Biochemist: This site on a Salinarimonas thioesterase mixes greasy and charged side chains along a strand with an exposed backbone. How does a minibinder satisfy all three kinds of chemistry?

The target sequence is MTDTPDIAALRADPRVAHARDVLRFSDCDALGHVNNVVYATLCESGRVTFLRERLPSVERRGVAFVIVKLVIEFEAELHYPGEVETLTWLSRLGRTSFTLSQAILSGDTRAAKAEGVCVAIDEATRKPIAFEGETRAMMEGLVVG

The starting binder is GEVRFLVSRELLRRARELAERYDLIFYVEPAGDARENLVFVYRKPNGRYRAININPEYYDGDIDEIAAVILRDIRQ

Backbone model:
């Protein structure tokens, strides 16, 4: 997992998607610490936001994005009550796959960083679909780094 | 709807053996568009924890690569 670019630069970059989530009491253990599994849920929220806002034309009828692997490195605890901002950006574009990098933030503190490998699939055949033409060109323009 | 594929018994057995061998936290949980993911949680030498979540439907069969990544992280 590579180092995350500067948070201030990421927040200003129009290619980076922003998700906001309010922590719930049920996200926490008895000491008010957010359970680790909630971080994956926050990553999902950020990923869905990125796909909806930056790649809406790619979610054509019959194409789905599936996450294949998600790596999360935990850096600081999240505490209830609170709000979390998840930054998500495209960090690598392959032929049928792409990597979304994420920073989970509480204010200016990074609570976690993550990388998710996603694949485009044909919903009917469940086989990978290559990124080509206008779609690929548009996605290339979203790559940060 | 379509019947959802479950994690195979052989893959689960291999994942549990990996977790036991390296004293990892291992569990199966819903995530993404797969109903069940394999999740490995471990601590790096710098004290930070990592979680690796694998969608077994699309991350075909290469538990040994996951083991290699985890082993490198634990030894670093």
């Amino acid at each position: 997992m590579t180092d995350t670019p500067d948070i201030a630069a990421l927040r200003a970059d129009p290619r980076v998607a922003h998700a906001r989530d309010v922590l719930r009491f049920s996200d926490c253990d008895a000491l008010g610490h957010v359970n680790n599994v909630v971080y994956a849920t926050l990553c999902e929220s950020g990923r869905v936001t990125f796909l909806r806002e930056r790649l809406p034309s790619v979610e054509r009828r019959g194409v789905a994005f599936v996450i294949v692997k998600l790596v999360i490195e935990f850096e600081a605890e999240l505490h209830y009550p609170g709000e979390v901002e998840t930054l998500t950006w495209l960090s690598r574009l392959g032929r049928t796959s792409f990597t979304l990098s994420q920073a989970i933030l509480s204010g200016d503190t990074r609570a976690a960083k993550a990388e998710g490998v996603c694949v485009a699939i044909d919903e009917a055949t469940r086989k990978p679909i290559a990124f080509e033409g206008e779609t690929r060109a548009m996605m290339e323009g979203l790559v940060v780094g | 709807g379509e019947v959802r594929f479950l994690v195979s018994r052989e893959l689960l057995r291999r994942a549990r053996e990996l977790a036991e061998r390296y004293d990892l936290i291992f569990y199966v949980e819903p995530a993404g568009d797969a109903r069940e993911n394999l999740v490995f949680v471990y601590r790096k030498p710098n004290g930070r924890y990592r979680a690796i979540n694998i969608n077994p439907e699309y991350y075909d069969g290469d538990i040994d690569e996951i083991a290699a990544v985890i082993l490198r992280d634990i030894r670093q």

Structural biologist: It lays its third strand alongside, hydrogen bonding to the backbone of target Val68, Leu70, Ile72 and Phe74. These complexes are modeled, and every binding outcome is a prediction drawn from them.

Biochemist: Each candidate is compared with the parent, the best design so far. Take binder Lys44 to Leu, Ile54 to Arg and Glu57 to Arg. The old residues pair with target Glu73, rest on Lys69 and pair with Arg126, respectively. Is that positive, negative or null for predicted affinity?

Structural biologist: Strongly negative, most likely. No reliable pose emerges. Losing salt bridges and bringing arginines toward target Lys69 and Arg126 could both hurt, but the causes cannot be separated.

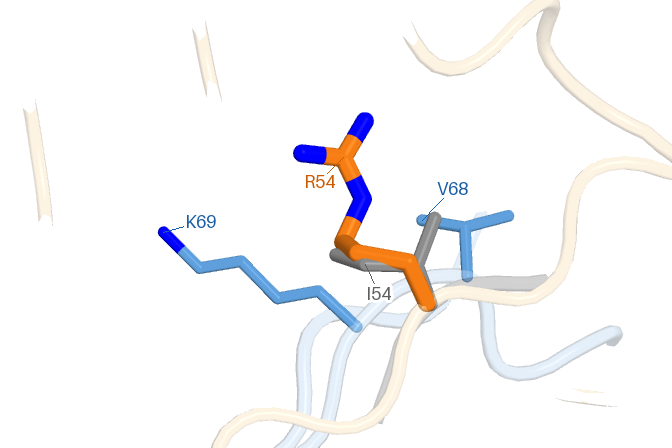
Binder Ile54 to Arg near target Val68 and Lys69, with the old side chain gray, the new one orange and target residues blue. Each close-up shows one of several predicted models, with close polar atoms joined by dashes; some don't hold up in repeat predictions, and the text doesn't count them.

Biochemist: Does binder Ile54 to Asp alone, at that contact with target Lys69, reduce the predicted hold?

Structural biologist: Yes, the modeled hold is greatly reduced, and again the binder finds no convincing placement. A charge opposite to lysine looks attractive, but this position probably needs nonpolar bulk against the lysine's hydrocarbon stem.

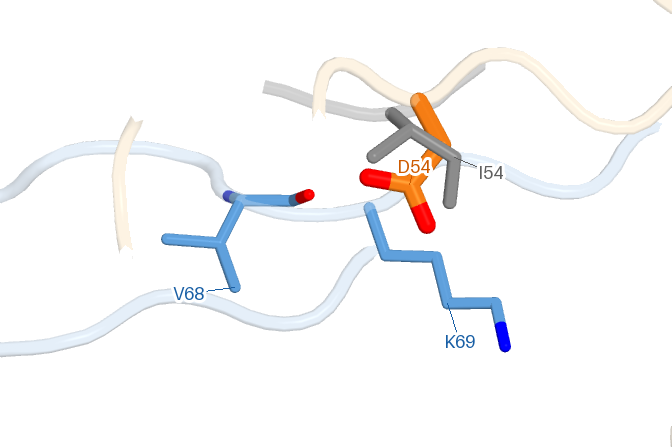
Binder Ile54 to Asp, with target Val68 and Lys69.

Biochemist: Binder Tyr49 makes a backbone hydrogen bond with target Phe74. Will the target be bound less tightly after Tyr49 to Arg?

Structural biologist: No, more tightly, by prediction. Arginine keeps that bond, lies against Phe74 and hydrogen bonds to target Asn36. Its long stem and polar tip seem to suit these unlike neighbors. This candidate becomes the parent.

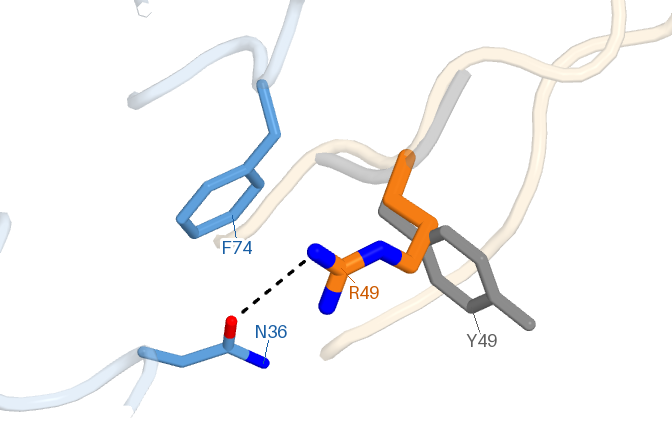
Binder Tyr49 to Arg, with target Asn36 and Phe74.

Biochemist: Binder Glu29 touches target Val37, Ile52 touches Lys69 and Val71, and Ile54 touches Lys69. What's the likely effect of Glu29 to Leu, Ile52 to Lys and Ile54 to Ala?

Structural biologist: Likely a large loss in predicted binding. Leu29 still meets target Val37 and Lys52 meets Val71, but Ala54 has no lasting contact. The binder shifts, gaining contacts elsewhere while its Arg48 leaves target Glu73 and its Asn55 loses a hydrogen bond to Ile67. Uncovering target Lys69 may contribute. The parent stays.

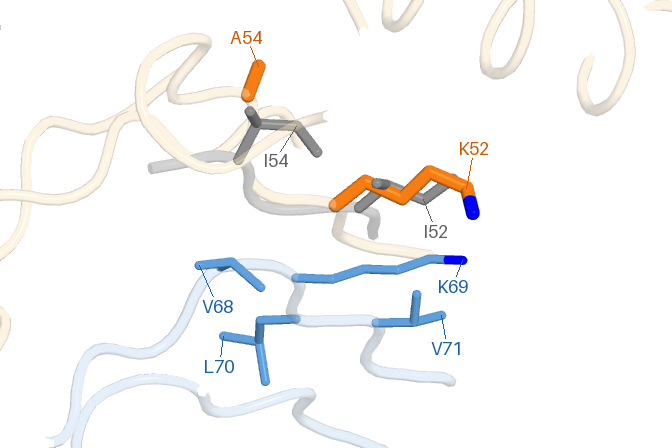
Binder Ile52 to Lys and Ile54 to Ala, with target Val68, Lys69, Leu70 and Val71.

Biochemist: Consider binder Ala31 to Leu, Asn53 to Phe and Val69 to Leu. Of the old residues, only Asn53 engages the target, packing and hydrogen bonding at Leu70. Does this make a weaker binder?

Structural biologist: Not weaker; predicted stronger, in fact. Phe53 keeps the backbone pairing and nestles against target Ala40, Leu70 and Ile72. Leu31 reaches Ala40 and Leu69 grazes Val71, though binder Ile52 leaves Lys69. Covering more nonpolar surface may help, but no single mutation can claim the gain. All three enter the parent.

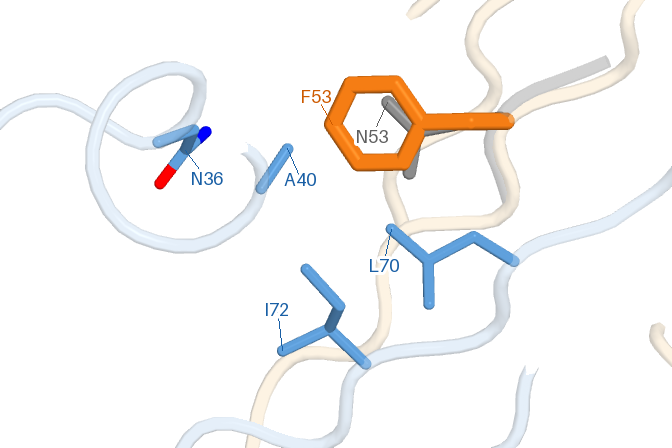
Binder Asn53 to Phe, with target Ala40, Leu70 and Ile72.

Biochemist: Were the binder to carry Glu29 to Met, at its contact with target Val37, how would it fare?

Structural biologist: Likely on par with the parent in the models. Methionine rests on the same valine, which suggests the contact does not depend on charge. Glu29 stays.

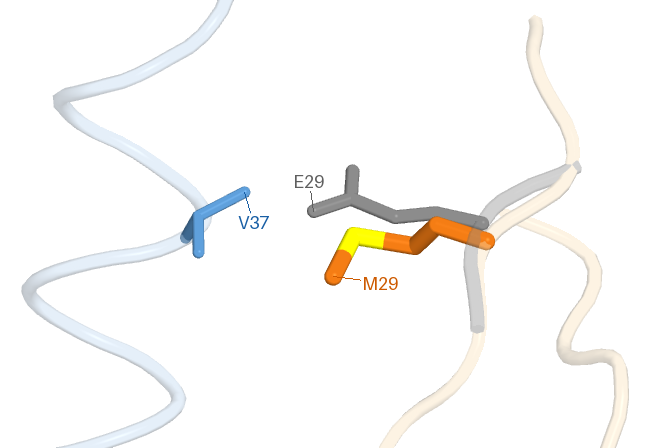
Binder Glu29 to Met, with target Val37.

Biochemist: Binder Arg48 forms salt bridges with target Glu73 and Glu75, though it sits near Arg110. Rate Arg48 to Glu as positive, negative or null.

Structural biologist: Negative for predicted affinity. The bridges vanish, and an acid now faces those target acids. That repulsion presumably outweighs any relief near Arg110, so Arg48 stays.

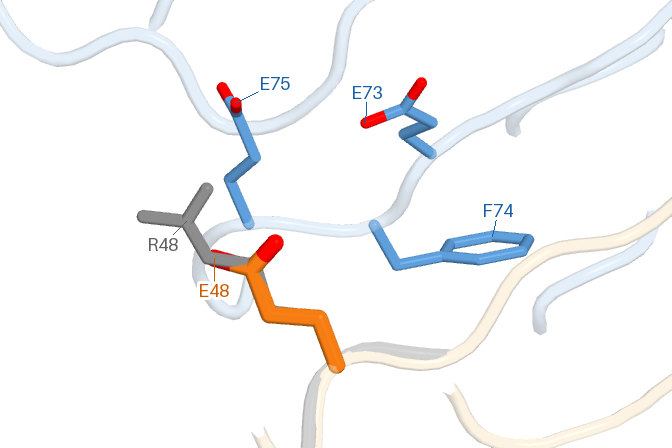
Binder Arg48 to Glu, with target Glu73 and Glu75.

Biochemist: Binder Leu31 lies against target Ala40. Does Leu31 to Phe loosen the hold?

Structural biologist: No, the predicted hold is about the same. The ring touches target Thr41 and Glu44 as well as Ala40, but covering those polar neighbors apparently adds little. Leucine is retained.

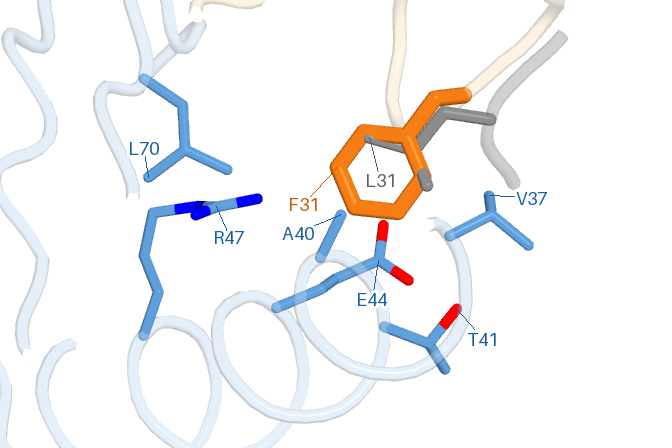
Binder Leu31 to Phe, with target Ala40, Thr41 and Glu44.

Biochemist: Binder Leu31 meets target Ala40, Arg50 pairs with Glu73, and Ile54 rests on Lys69. Will binding be less tight after Leu31 to Met, Arg50 to Tyr and Ile54 to Asn?

Structural biologist: Yes, far less tight in the prediction. Met31 loses steady contact, and Asn54 only brushes target Val68 and Lys69. Tyr50 packs and hydrogen bonds with target Glu73, but neither it nor binder Lys44 now forms a salt bridge there. I suspect the small polar residue at 54, given the aspartate result, but this candidate cannot isolate it.

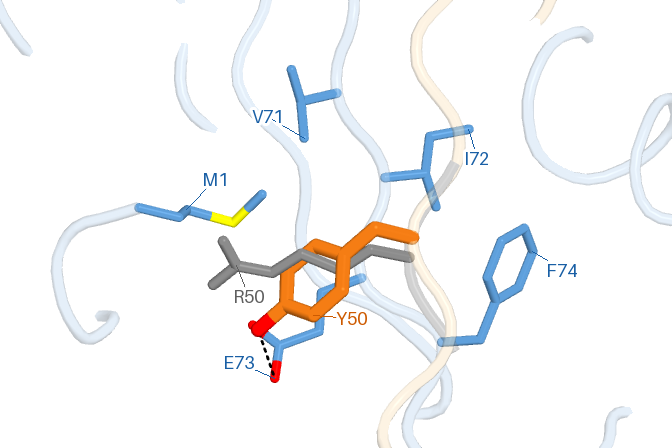
Binder Arg50 to Tyr, with target Val71, Ile72 and Glu73.

Biochemist: Binder Leu69, on the second helix, just grazes target Val71. What should we expect from Leu69 to Ile?

Structural biologist: Likely no real change in computed binding. Isoleucine grazes target Lys69 instead, and such marginal contacts probably count for little. The parent keeps leucine.

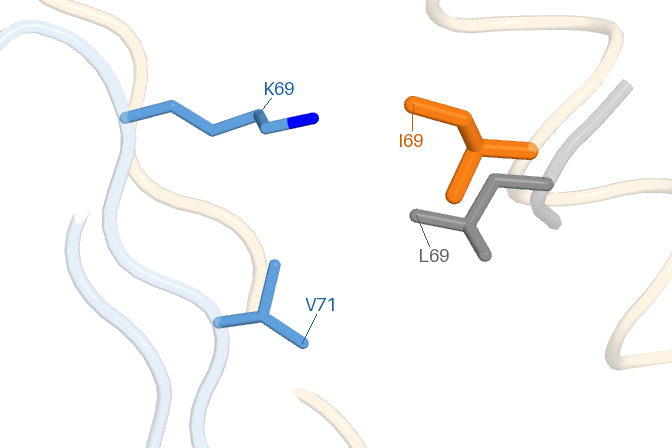
Binder Leu69 to Ile, with target Lys69 and Val71.

Biochemist: Binder Lys44 and Arg50 pair with target Glu73, and Phe53 covers Ala40, Leu70 and Ile72. Do Lys44 to Arg, Arg50 to Tyr and Phe53 to Ala weaken the binder?

Structural biologist: Not weaker, just about equivalent, as modeled. Arg44 skims target Met1 and Val71, Tyr50 hydrogen bonds to Glu73, and Ala53 keeps only the backbone pairing. Binder Ile52 regains target Lys69 and Tyr58 moves toward Val119, which might compensate. The ring at 53 seems dispensable in this setting, and Tyr50 tolerable. The parent is unchanged.

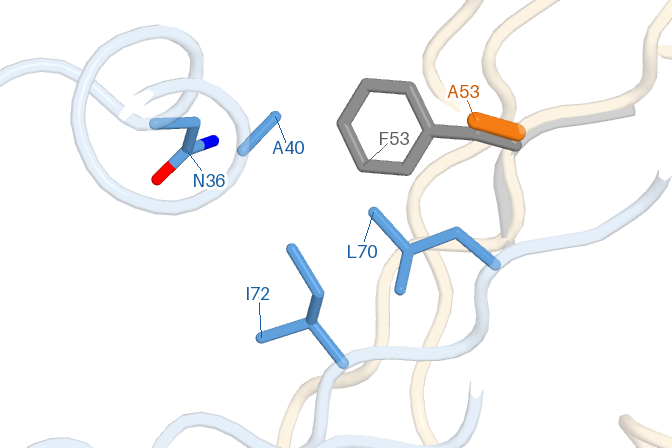
Binder Phe53 to Ala, with target Ala40, Leu70 and Ile72.

Biochemist: Binder Tyr58 lies on target Val66, Val68 and Ile121 and hydrogen bonds to Arg126. How would Tyr58 to Phe fare together with Lys44 to Leu and Ile54 to Met, at the contacts with target Glu73 and Lys69?

Structural biologist: Likely level with the parent in predicted binding, so none is adopted. Phe58 keeps the packing and leans on Arg126, while Leu44 touches Glu73 without a salt bridge. Met54 only brushes target Val68, so a sizable nonpolar residue there may matter more than the Lys69 contact itself.

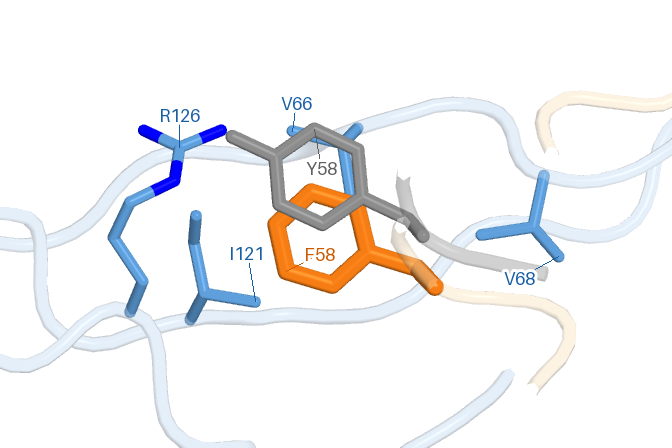
Binder Tyr58 to Phe, with target Val66, Val68, Ile121 and Arg126.

Biochemist: Back to binder Phe53, against target Ala40, Leu70 and Ile72. Is Phe53 to Tyr positive, negative or null?

Structural biologist: Null for predicted affinity, most likely. Tyrosine preserves the packing and backbone pairing, and its hydroxyl appears to find no target partner. Phe53 remains.

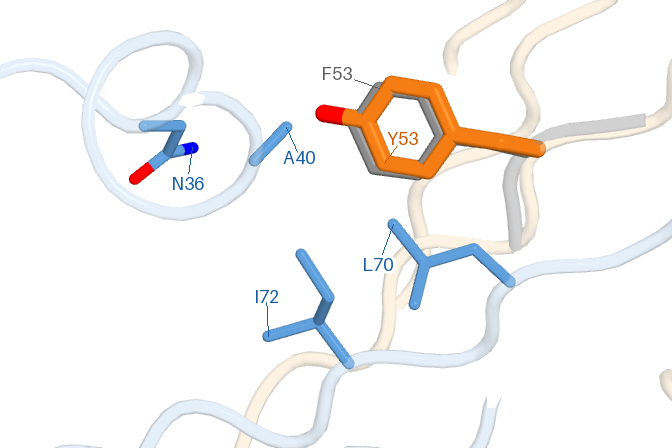
Binder Phe53 to Tyr, with target Ala40, Leu70 and Ile72.

Biochemist: The binder's own Asp73, on its second helix, has no lasting target contact. Does Asp73 to Glu reduce the hold?

Structural biologist: No, the predicted hold becomes firmer. Glutamate forms a salt bridge with target Lys69 and packs against Val71, probably because the extra methylene supplies the reach. Binder Gln76 also hydrogen bonds to the backbone of target Met1, while Tyr58 trades Val66, Ile121 and Arg126 for Val119. This is the new parent.

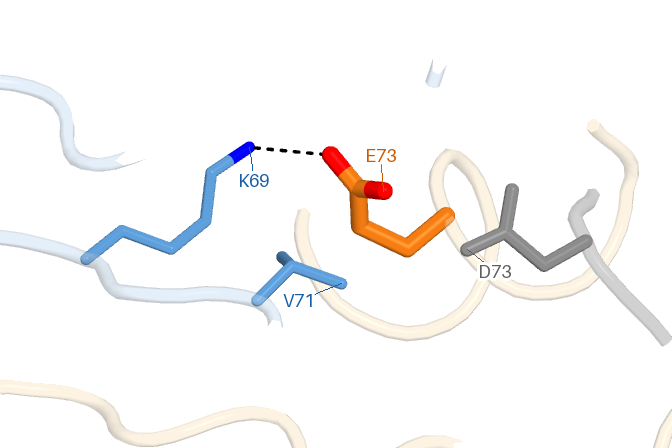
Binder Asp73 to Glu, with target Lys69 and Val71 and the old binder laid onto the new pose.

Biochemist: Binder Glu2 and Glu36 make no steady contact, and Tyr58 now rests on target Val68 and Val119. Will the target be bound less tightly after Glu2 to Arg, Glu36 to Pro and Tyr58 to Phe?

Structural biologist: No, about equally tightly in the models. Phe58 keeps the same partners, Pro36 meets target Ile67, and Arg2 lies against the like-charged Arg126. Added packing and repulsion may cancel. The parent stands.

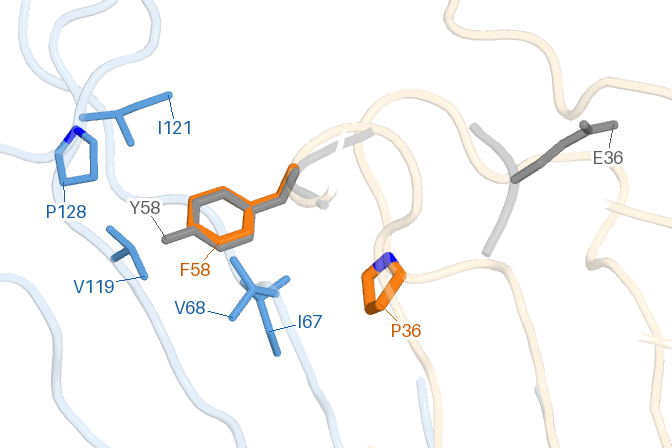
Binder Tyr58 to Phe and Glu36 to Pro, with target Ile67, Val68 and Val119.

Biochemist: Binder Lys44 pairs with target Glu73, Ala51 bonds to the Ile72 backbone and touches Phe74, and binder Glu73 engages target Lys69 and Val71. What's the likely effect of Lys44 to Trp, Ala51 to Val and Glu73 to Gly?

Structural biologist: Likely a large loss in modeled binding. Val51 keeps alanine's contacts, but Trp44 only skims target Glu73 and Gly73 loses touch. Binder Asn55 also drops its hydrogen bond to target Ile67. The missing salt bridges and a helix-loosening glycine are plausible causes, though the blame cannot be divided.

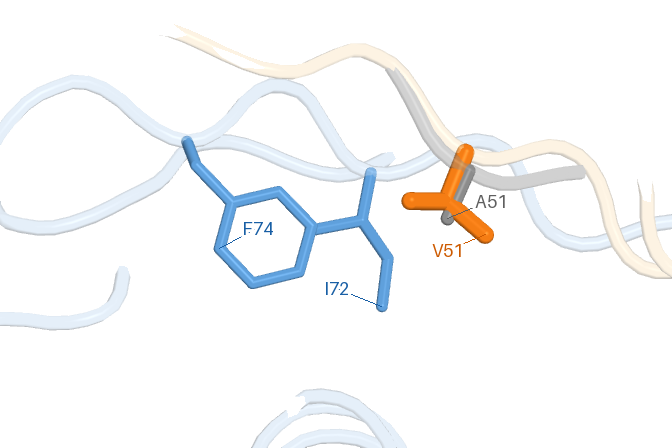
Binder Ala51 to Val, with target Ile72 and Phe74.

Biochemist: Which design comes out best overall?

Structural biologist: The one carrying Ala31 to Leu, Tyr49 to Arg, Asn53 to Phe, Val69 to Leu and Asp73 to Glu. It is predicted to bind far better than the start, with a confidently modeled interface.

Its sequence is GEVRFLVSRELLRRARELAERYDLIFYVEPLGDARENLVFVYRKPNGRRRAIFINPEYYDGDIDEIAALILREIRQ

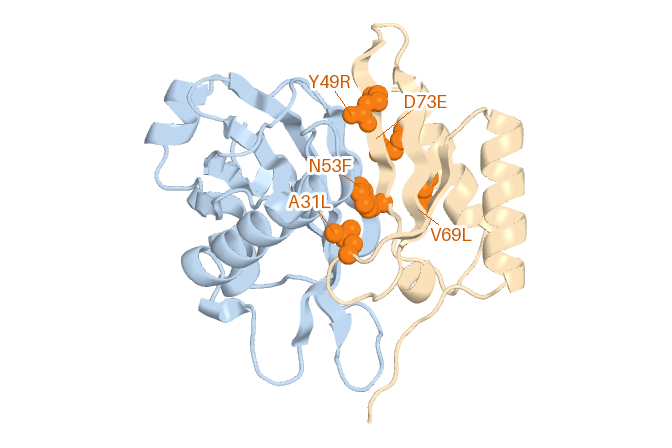
The final complex, with the target pale blue, the binder pale orange and side chains that differ from the start as orange spheres.

Biochemist: So what does this target want from a binder?

Structural biologist: The predictions favor backbone pairing through binder positions 49, 51, 53 and 55, with a sizable nonpolar residue at 54. They favor Arg49 between target Asn36 and Phe74, Arg48 facing target Glu73 and Glu75, and glutamate at binder 73 to reach target Lys69.

Nonpolar residues at binder 31 and 53 suit the patch around target Ala40 and Leu70, although they were favored only as part of a group and the ring at 53 can be spared in one combination. Either aromatic tried at binder 58 serves against target Val68, and positions 29, 44, 50 and 69 allow some latitude.

The predictions argue against an acid at binder 48 or 54 and, less directly, against other small or charged residues at 54 and combinations that strip away the salt bridge to target Lys69.